Mutating a nanobody against a Moraxella atlantae thioesterase

The starting design was a nanobody that sat against the strands and neighbouring loops of its target, the Tol-pal system-associated acyl-CoA thioesterase of Moraxella atlantae. All structures and outcomes here were computed from models of the interface, not measured. Numbering runs sequentially along each chain, without an antibody scheme.

Target sequence: MFCQHYRVYLEDTDAGGIVYHANHLKFFERVRRDWLRESGLAGYFYADHSAAHATSEHLAHTQFVVQHAEVRYHAPLLLDSLLTVTVQSCIAKAASLSLMQAIFVEQMCLCDAQITLVCVQKHPQTGRLRPTRLPTDFLALLS

Starting nanobody sequence: EVQLVESGGGVVQPGGSLRLSCVASRIILKNSVMAWYRQTPGNQRDWLATIFSFGSTDYADSVKGRFTVSRDNAKNTVYLQMNSLRPEDTALYYCRDQLKGYWGQGTLVTVSS

This is the structural model for those sequences.
């Protein structure tokens, strides 16, 4: 389990002082990026990830995109709350990553989610994004 | 009013196994976040395991690899499978709803040689 803490500011809330439901996805995305940074995989933020583990230089431009997100909103997130946002579990397949993420205030779970990421690479000729295998250095950290 | 009823406690030898059940009434456990705790006399309740609404689980280091939390939505029941039990696992075991904070009455597990 990886986690990070975020304070809810006014910009995160709607007119009722409650976090707008789309912003939960932003908190989930921030913690995934912090997780990759602390796991030594910060290269996935930049198009400079090495193709040394790949059969072609197409994997040098590898990125993750969200394919599917299911979110359960158990209670509202309030202005000035200190959120603990987690990556609870991670299941890797050939080209995809299934994550379970949650948001806590103290010990109360106010939101949890199942999020599927697909590992994709931009085709150098067409610019189209195509699913590609998870990088081996990434898989090694998950084992 | 919500009631959580734990059962399946008892006396077991070290290395043995038990399966605890937590049955809920007047609340649907499907899509809930449920946890198991235990308590020894004079101490605070210690968190052991959580099952999240999409089915992922998390465990305290002291029980990881030995205990498994699961949910049967058809029976409105959460389970704790306890394997490789040790004398230090002797405690009163509780289930809890992690949003509303409801507790069951507890079920006693005694691990003795």
């Amino acid at each position: 389990m990886f986690c990070q803490h975020y304070r809810v500011y006014l910009e995160d809330t709607d007119a009722g002082g409650i976090v707008y439901h789309a912003n939960h996805l932003k908190f989930f995305e921030r913690v995934r990026r912090d997780w990759l940074r602390e796991s030594g995989l910060a290269g996935y933020f930049y198009a400079d990830h090495s193709a040394a583990h790949a059969t072609s230089e197409h994997l040098a431009h590898t990125q993750f995109v969200v394919q599917h997100a299911e979110v359960r909103y158990h209670a509202p997130l309030l202005l000035d709350s200190l959120l603990t946002v987690t990556v609870q579990s991670c299941i890797a397949k050939a080209a995809s990553l299934s994550l379970m993420q949650a948001i806590f205030v103290e010990q109360m779970c106010l939101c949890d989610a199942q999020i599927t990421l697909v590992c994709v690479q931009k085709h150098p000729q067409t610019g189209r994004l195509r699913p590609t295998r998870l990088p081996t250095d990434f898989l090694a950290l998950l084992s | 009013e919500v009631q959580l009823v734990e059962s399946g406690g008892g006396v077991v030898q070290p290395g043995g196994s038990l399966r605890l059940s937590c049955v809920a009434s007047r609340i649907i456990l499907k899509n809930s976040v449920m946890a198991w705790y235990r308590q020894t006399p004079g101490n605070q309740r210690d968190w052991l395991a959580t099952i999240f609404s999409f089915g992922s689980t998390d465990y305290a280091d002291s029980v990881k690899g030995r205990f498994t939390v699961s949910r049967d939505n058809a029976k409105n029941t959460v389970y704790l499978q306890m394997n490789s039990l040790r004398p230090e696992d002797t405690a009163l075991y509780y289930c809890r709803d992690q949003l509303k904070g409801y507790w069951g009455q507890g079920t006693l597990v005694t691990v003795s040689s």

The nanobody's CDR2 loop made most of the contacts. Its Phe52 rested on target Gln88, Ala102, Phe104, Cys109 and Asp112, while its Phe54 covered target Glu70, Val71, Arg72, Asp112, Ala113 and Gln114. Between them, Ser53 hydrogen-bonded to target Arg72 and Asp112, and nearby Ser56 lay against target Met100. In CDR1, Asn31 hydrogen-bonded to target Arg72, and Val33 touched target His74 and Cys109. Leu99 of CDR3 also leaned on target His74.

Binding after p.Asn31Asp, p.Ser53Thr and p.Leu99Thr was predicted to improve greatly. Asp31 replaced a neutral hydrogen bond with a salt bridge to the positively charged target Arg72. Thr53 gave up the backbone bond to that arginine but kept its bonds to target Asp112 and now packed against it too, plausibly through its added methyl group. Thr99 still touched target His74. Elsewhere, the nanobody's framework Tyr37 and CDR3 Gln98 gained hydrogen bonds to target Gln107, while Phe54 lost contact with target Val71. No single mutation could be credited, and all three were carried forward as the current lead.

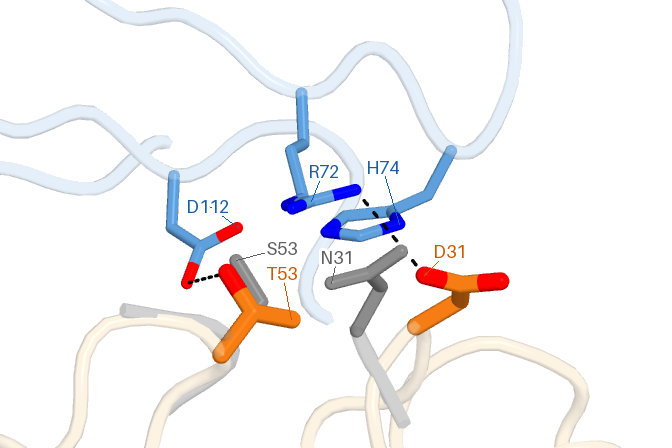
The p.Ser53Thr and p.Asn31Asp sites, with old side chains in gray, new ones in orange, and target Arg72, His74 and Asp112 in blue. In every panel, a dashed line is a polar contact in that particular model; some don't hold up in repeat predictions, and the text doesn't count them.

For the mutant with p.Phe52Pro, p.Phe54Leu and p.Thr99Val, predicted affinity fell far below that of the current lead. The model could not place it reliably, so its contacts were unknown. Losing both CDR2 aromatic rings probably removed much of the packing, and proline may also have distorted the loop.

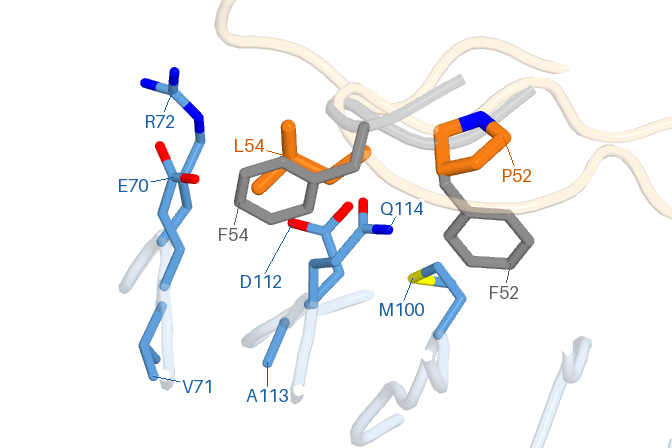
Mutations p.Phe54Leu and p.Phe52Pro, overlaid on the current lead's pose near target Glu70, Arg72, Met100 and Asp112.

Under p.Phe54Lys and p.Gln98Val, modelled affinity moved sharply downward, again without a dependable pose. Although Phe54 had lain beside the acidic target Glu70 and Asp112, a flexible lysine was probably a poor substitute for its broad, flat ring. Valine also lacked the amide with which Gln98 could bond to the backbone of target Gln107.

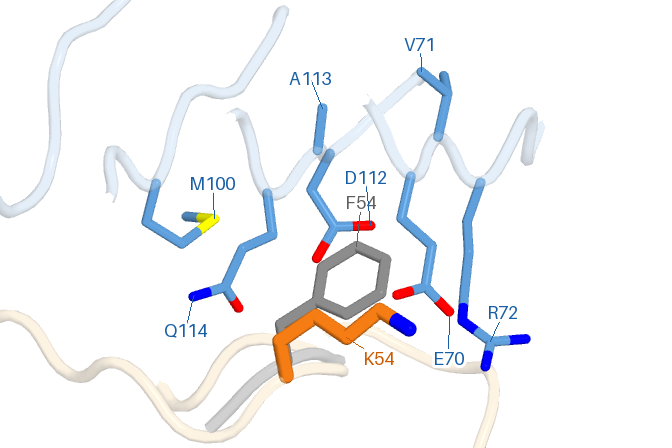
Mutation p.Phe54Lys, overlaid on the current lead's pose near target Glu70, Arg72, Asp112 and Gln114.

The computed change in binding for p.Phe52Leu with p.Asp58Glu was a decrease. Leu52 kept contact with target Gln88 and Ala102 but no longer reached Phe104, Cys109 or Asp112. In CDR2, the longer Glu58 settled against target Met1, which aspartate had only grazed. Leucine appeared too small to fill the space that the ring had occupied.

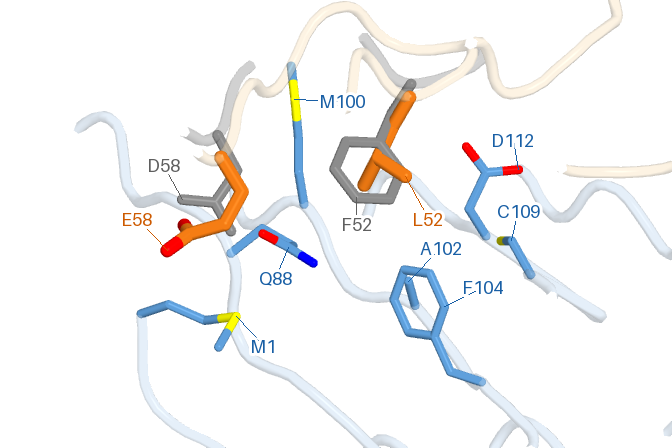
Mutations p.Phe52Leu and p.Asp58Glu, with target Met1, Gln88, Ala102 and Phe104.

Binding after p.Asp31Trp and p.Phe52Lys was predicted to weaken greatly, and no trustworthy pose emerged. Tryptophan could not form the salt bridge to target Arg72, and lysine would have brought a charge to the nonpolar patch around target Ala102 and Phe104. Either could have been responsible.

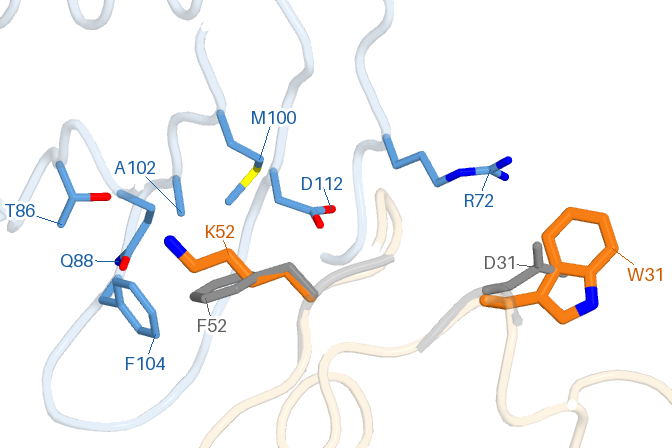
Mutations p.Asp31Trp and p.Phe52Lys, overlaid on the current lead's pose near target Arg72, Ala102 and Phe104.

For the mutant with p.Phe52Tyr, p.Phe54Asn and p.Gln98Ser, expected affinity dropped steeply from the current lead's. Tyr52 left the phenylalanine's site and rested on target Met100, while Asn54 merely brushed target Met100 and Gln114. Ser98 kept the backbone-to-backbone bond with target Cys109 but lost the bond to Gln107. The nanobody's Tyr37 and Ser56 also lost their hydrogen bonds, to target Gln107 and Ser89 respectively. Val33 gained contact with target Asp112, but this seemed little compensation for the lost ring contacts.

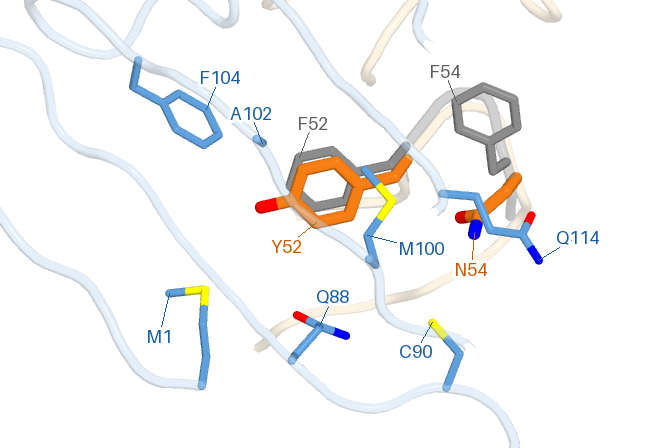
Mutations p.Phe52Tyr and p.Phe54Asn, with target Gln88, Met100, Phe104 and Gln114.

Under p.Phe54Asn and p.Thr99Asn, predicted affinity went a long way down. Asn54 touched target Met100 and hydrogen-bonded to Gln114, but abandoned Glu70, Arg72, Asp112 and Ala113. Asn99 stayed on target His74 and added a bond to the backbone of Cys109. The nanobody's Arg96 bonded to the backbone of target Gln107, while Tyr37 lost its bond and Phe52 lost some packing. New hydrogen bonds apparently could not replace a broad contact surface.

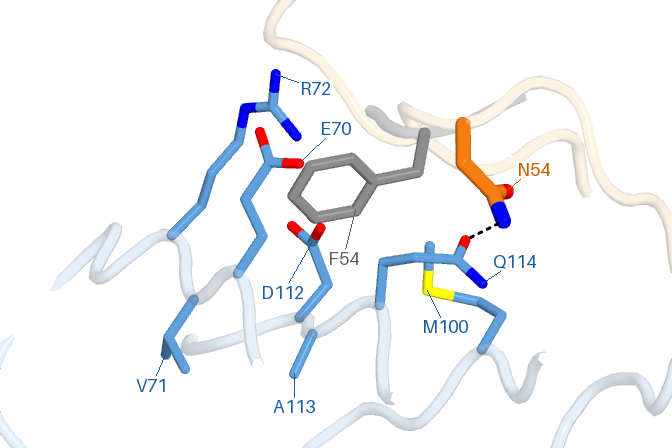
Mutation p.Phe54Asn, with target Glu70, Arg72, Met100 and Gln114.

With p.Asp31Tyr, p.Arg96Phe and p.Thr99Pro, the modelled effect on binding was a decrease. Tyr31 lay against target Arg72 without a salt bridge. In CDR3, Phe96 only skimmed target Gln107 and Met108, as arginine had, and Pro99 remained on target His74. Phe54 regained target Val71, but the Tyr37 bond and the packing of Thr53 disappeared. The missing charge pair was one likely cause.

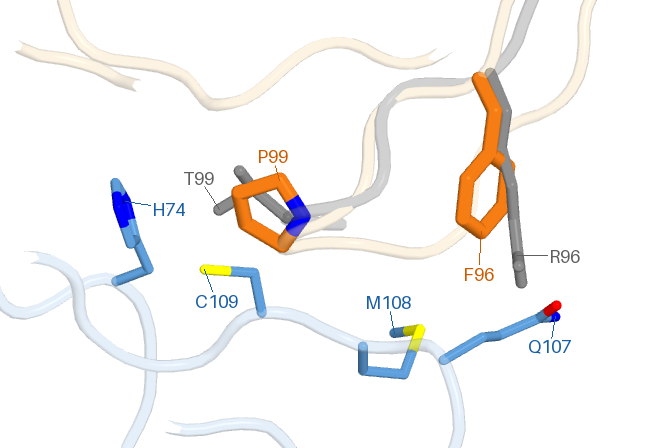
Mutations p.Thr99Pro and p.Arg96Phe, with target His74, Gln107 and Met108.

Binding after p.Arg96Gly, p.Thr99Val and p.Gly101Ala was predicted to decline. Val99 kept the contact with target His74, while Gly96 and Ala101 lost the faint contacts their predecessors had made around target Met108. The Tyr37 bond and Thr53 packing again vanished, although Asp31 added packing against target Arg72. Such small changes at the mutated sites explained little, and altered CDR3 flexibility may have contributed.

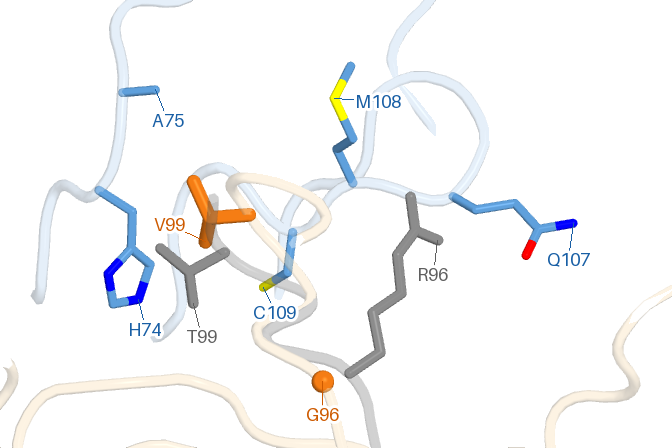
Mutations p.Thr99Val and p.Arg96Gly, with target His74, Gln107 and Met108.

For the mutant with p.Phe52Leu and p.Thr99Leu, computed affinity fell below the current lead's. Of the ring's former partners, Leu52 touched only target Gln88 and Cys109. Leu99 spread from target His74 to Met108 and Leu110. Thr53 and the Phe54 backbone gained hydrogen bonds, whereas Tyr37 and Ser56 lost theirs. As in the earlier leucine mutant, position 52 no longer reached target Phe104, suggesting that extra contacts elsewhere did not make up for a poorly filled site.

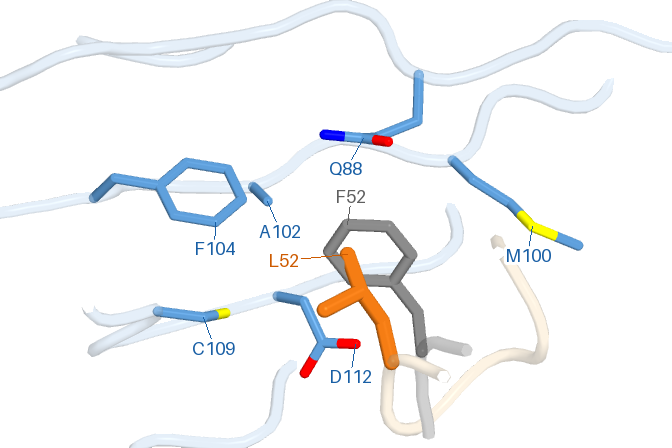
Mutation p.Phe52Leu, with target Gln88, Ala102, Phe104 and Cys109.

Under p.Phe52Tyr, p.Asp58Leu and p.Gly101Tyr, expected affinity moved far downward, and the pose was too uncertain to interpret. Positions 58 and 101 had been at the fringe of the interface. Both Tyr52 mutants had fared badly, hinting that the site had little tolerance for an added hydroxyl, though neither isolated that change.

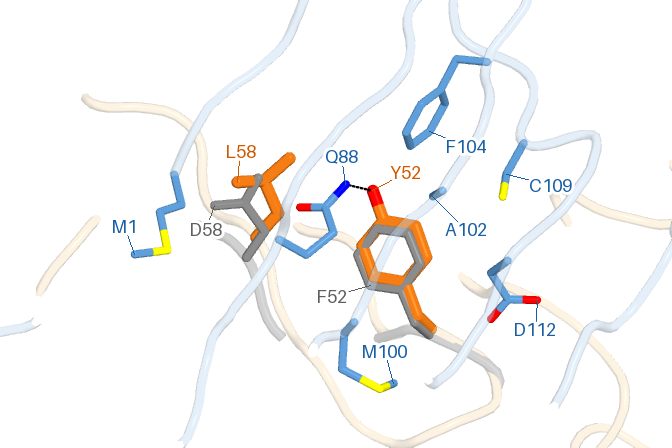
Mutations p.Phe52Tyr and p.Asp58Leu, with target Met1, Gln88, Ala102 and Phe104.

The predicted change in binding for p.Thr53Gly, p.Phe54Ile and p.Ser56Asn was a large decrease. Gly53 kept only its backbone bond to target Asp112, and Asn56 stayed on target Met100 but lost the bond to Ser89. Ile54 preserved most of the ring's partners and bonded through its backbone to target Asp112. However, Phe52 slipped off target Phe104, and both Tyr37 and Gln98 lost their bonds to target Gln107. Hydrophobic contact at position 54 was apparently not enough once the surrounding polar network had thinned.

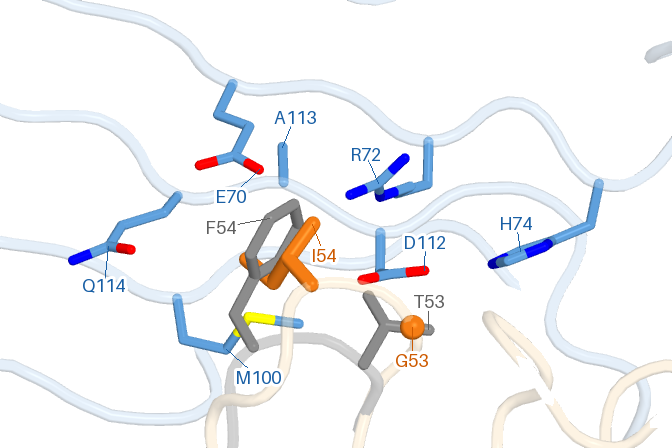
Mutations p.Phe54Ile and p.Thr53Gly, with target Glu70, Arg72, Met100 and Asp112.

Binding after p.Val33Met, p.Phe54Arg and p.Arg96Ser was predicted to be much reduced, and the model settled on no reliable arrangement. Methionine may have crowded target Cys109, where valine had packed. Arginine at position 54, like lysine before it, would have traded the ring for a flexible positive charge close to target Arg72.

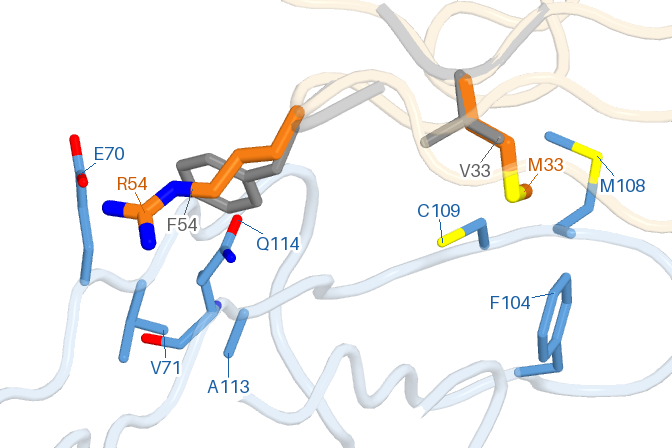
Mutations p.Phe54Arg and p.Val33Met, overlaid on the current lead's pose near target Glu70, Phe104, Cys109 and Gln114.

For the mutant with p.Asp31His and p.Gln98Tyr, modelled affinity sank far below the current lead's. His31 packed against target Arg72 and made a backbone bond to His74, but the salt bridge was gone. Tyr98 retained the backbone pairing with target Cys109, yet neither it nor Tyr37 bonded to target Gln107. Phe52 and Thr53 also lost some packing. Both CDR2 rings were still present, which suggested that the flanking polar contacts mattered too.

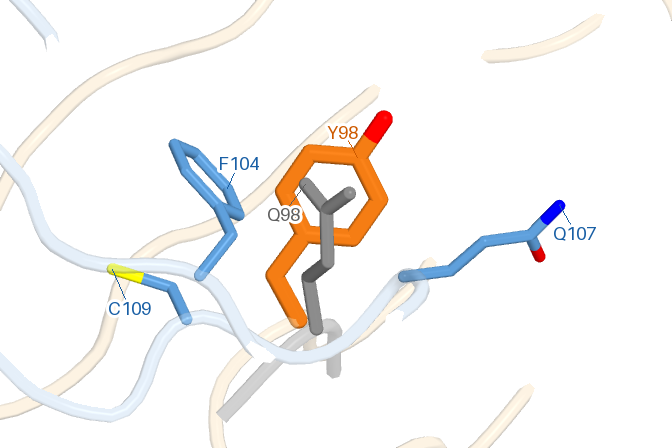
Mutation p.Gln98Tyr, with target Phe104, Gln107 and Cys109.

Under p.Leu29Val and p.Arg96Met, predicted affinity moved upward, and this mutant became the current lead. The contacts did not explain the gain. Position 29 in CDR1 had no stable contact with the target before or after, and Met96 only grazed target Gln107 and Met108, as arginine had. Methionine might have supported CDR3 without a charge, or valine might have subtly reshaped CDR1, but the two could not be separated.

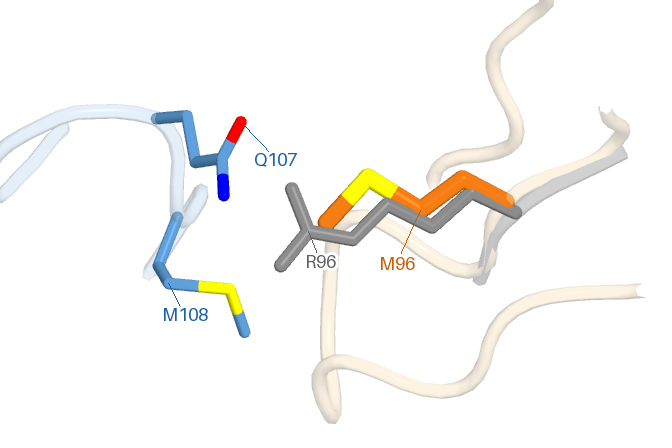
Mutation p.Arg96Met, with target Gln107 and Met108.

That mutant was the best design overall. It carried p.Leu29Val, p.Asn31Asp, p.Ser53Thr, p.Arg96Met and p.Leu99Thr, had a confidently modelled interface, and was predicted to bind far better than the starting design.

Final nanobody sequence: EVQLVESGGGVVQPGGSLRLSCVASRIIVKDSVMAWYRQTPGNQRDWLATIFTFGSTDYADSVKGRFTVSRDNAKNTVYLQMNSLRPEDTALYYCMDQTKGYWGQGTLVTVSS

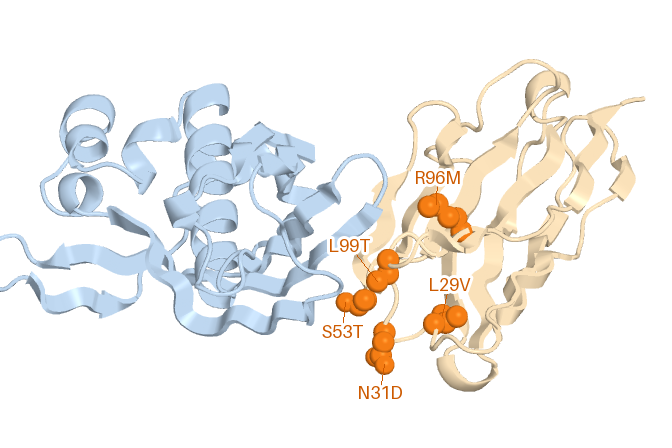
The whole final complex, with the target in pale blue, the nanobody in pale orange, and side chains that differ from the start as orange spheres.

Against this target, the predictions favored two phenylalanines in CDR2: Phe52 on the patch around target Ala102, Phe104 and Cys109, and Phe54 across target Glu70, Arg72, Met100 and Asp112 to Gln114. Around them, they favored an acidic residue at position 31 facing target Arg72, threonine at 53 against target Asp112, and serine at 56 bonded to target Ser89. Tyr37 and Gln98 held target Gln107, and Val33 rested on target Cys109. Position 99 reached target His74 with various side chains, and the best design paired threonine there with methionine at 96 and valine at 29.

The predictions disfavored smaller, polar or charged replacements for either ring, as well as giving up the salt bridge or the bonds to target Gln107. Because every mutant combined mutations, these preferences remained inferences, best supported at positions 52 and 54, where every replacement tried accompanied weaker predicted binding.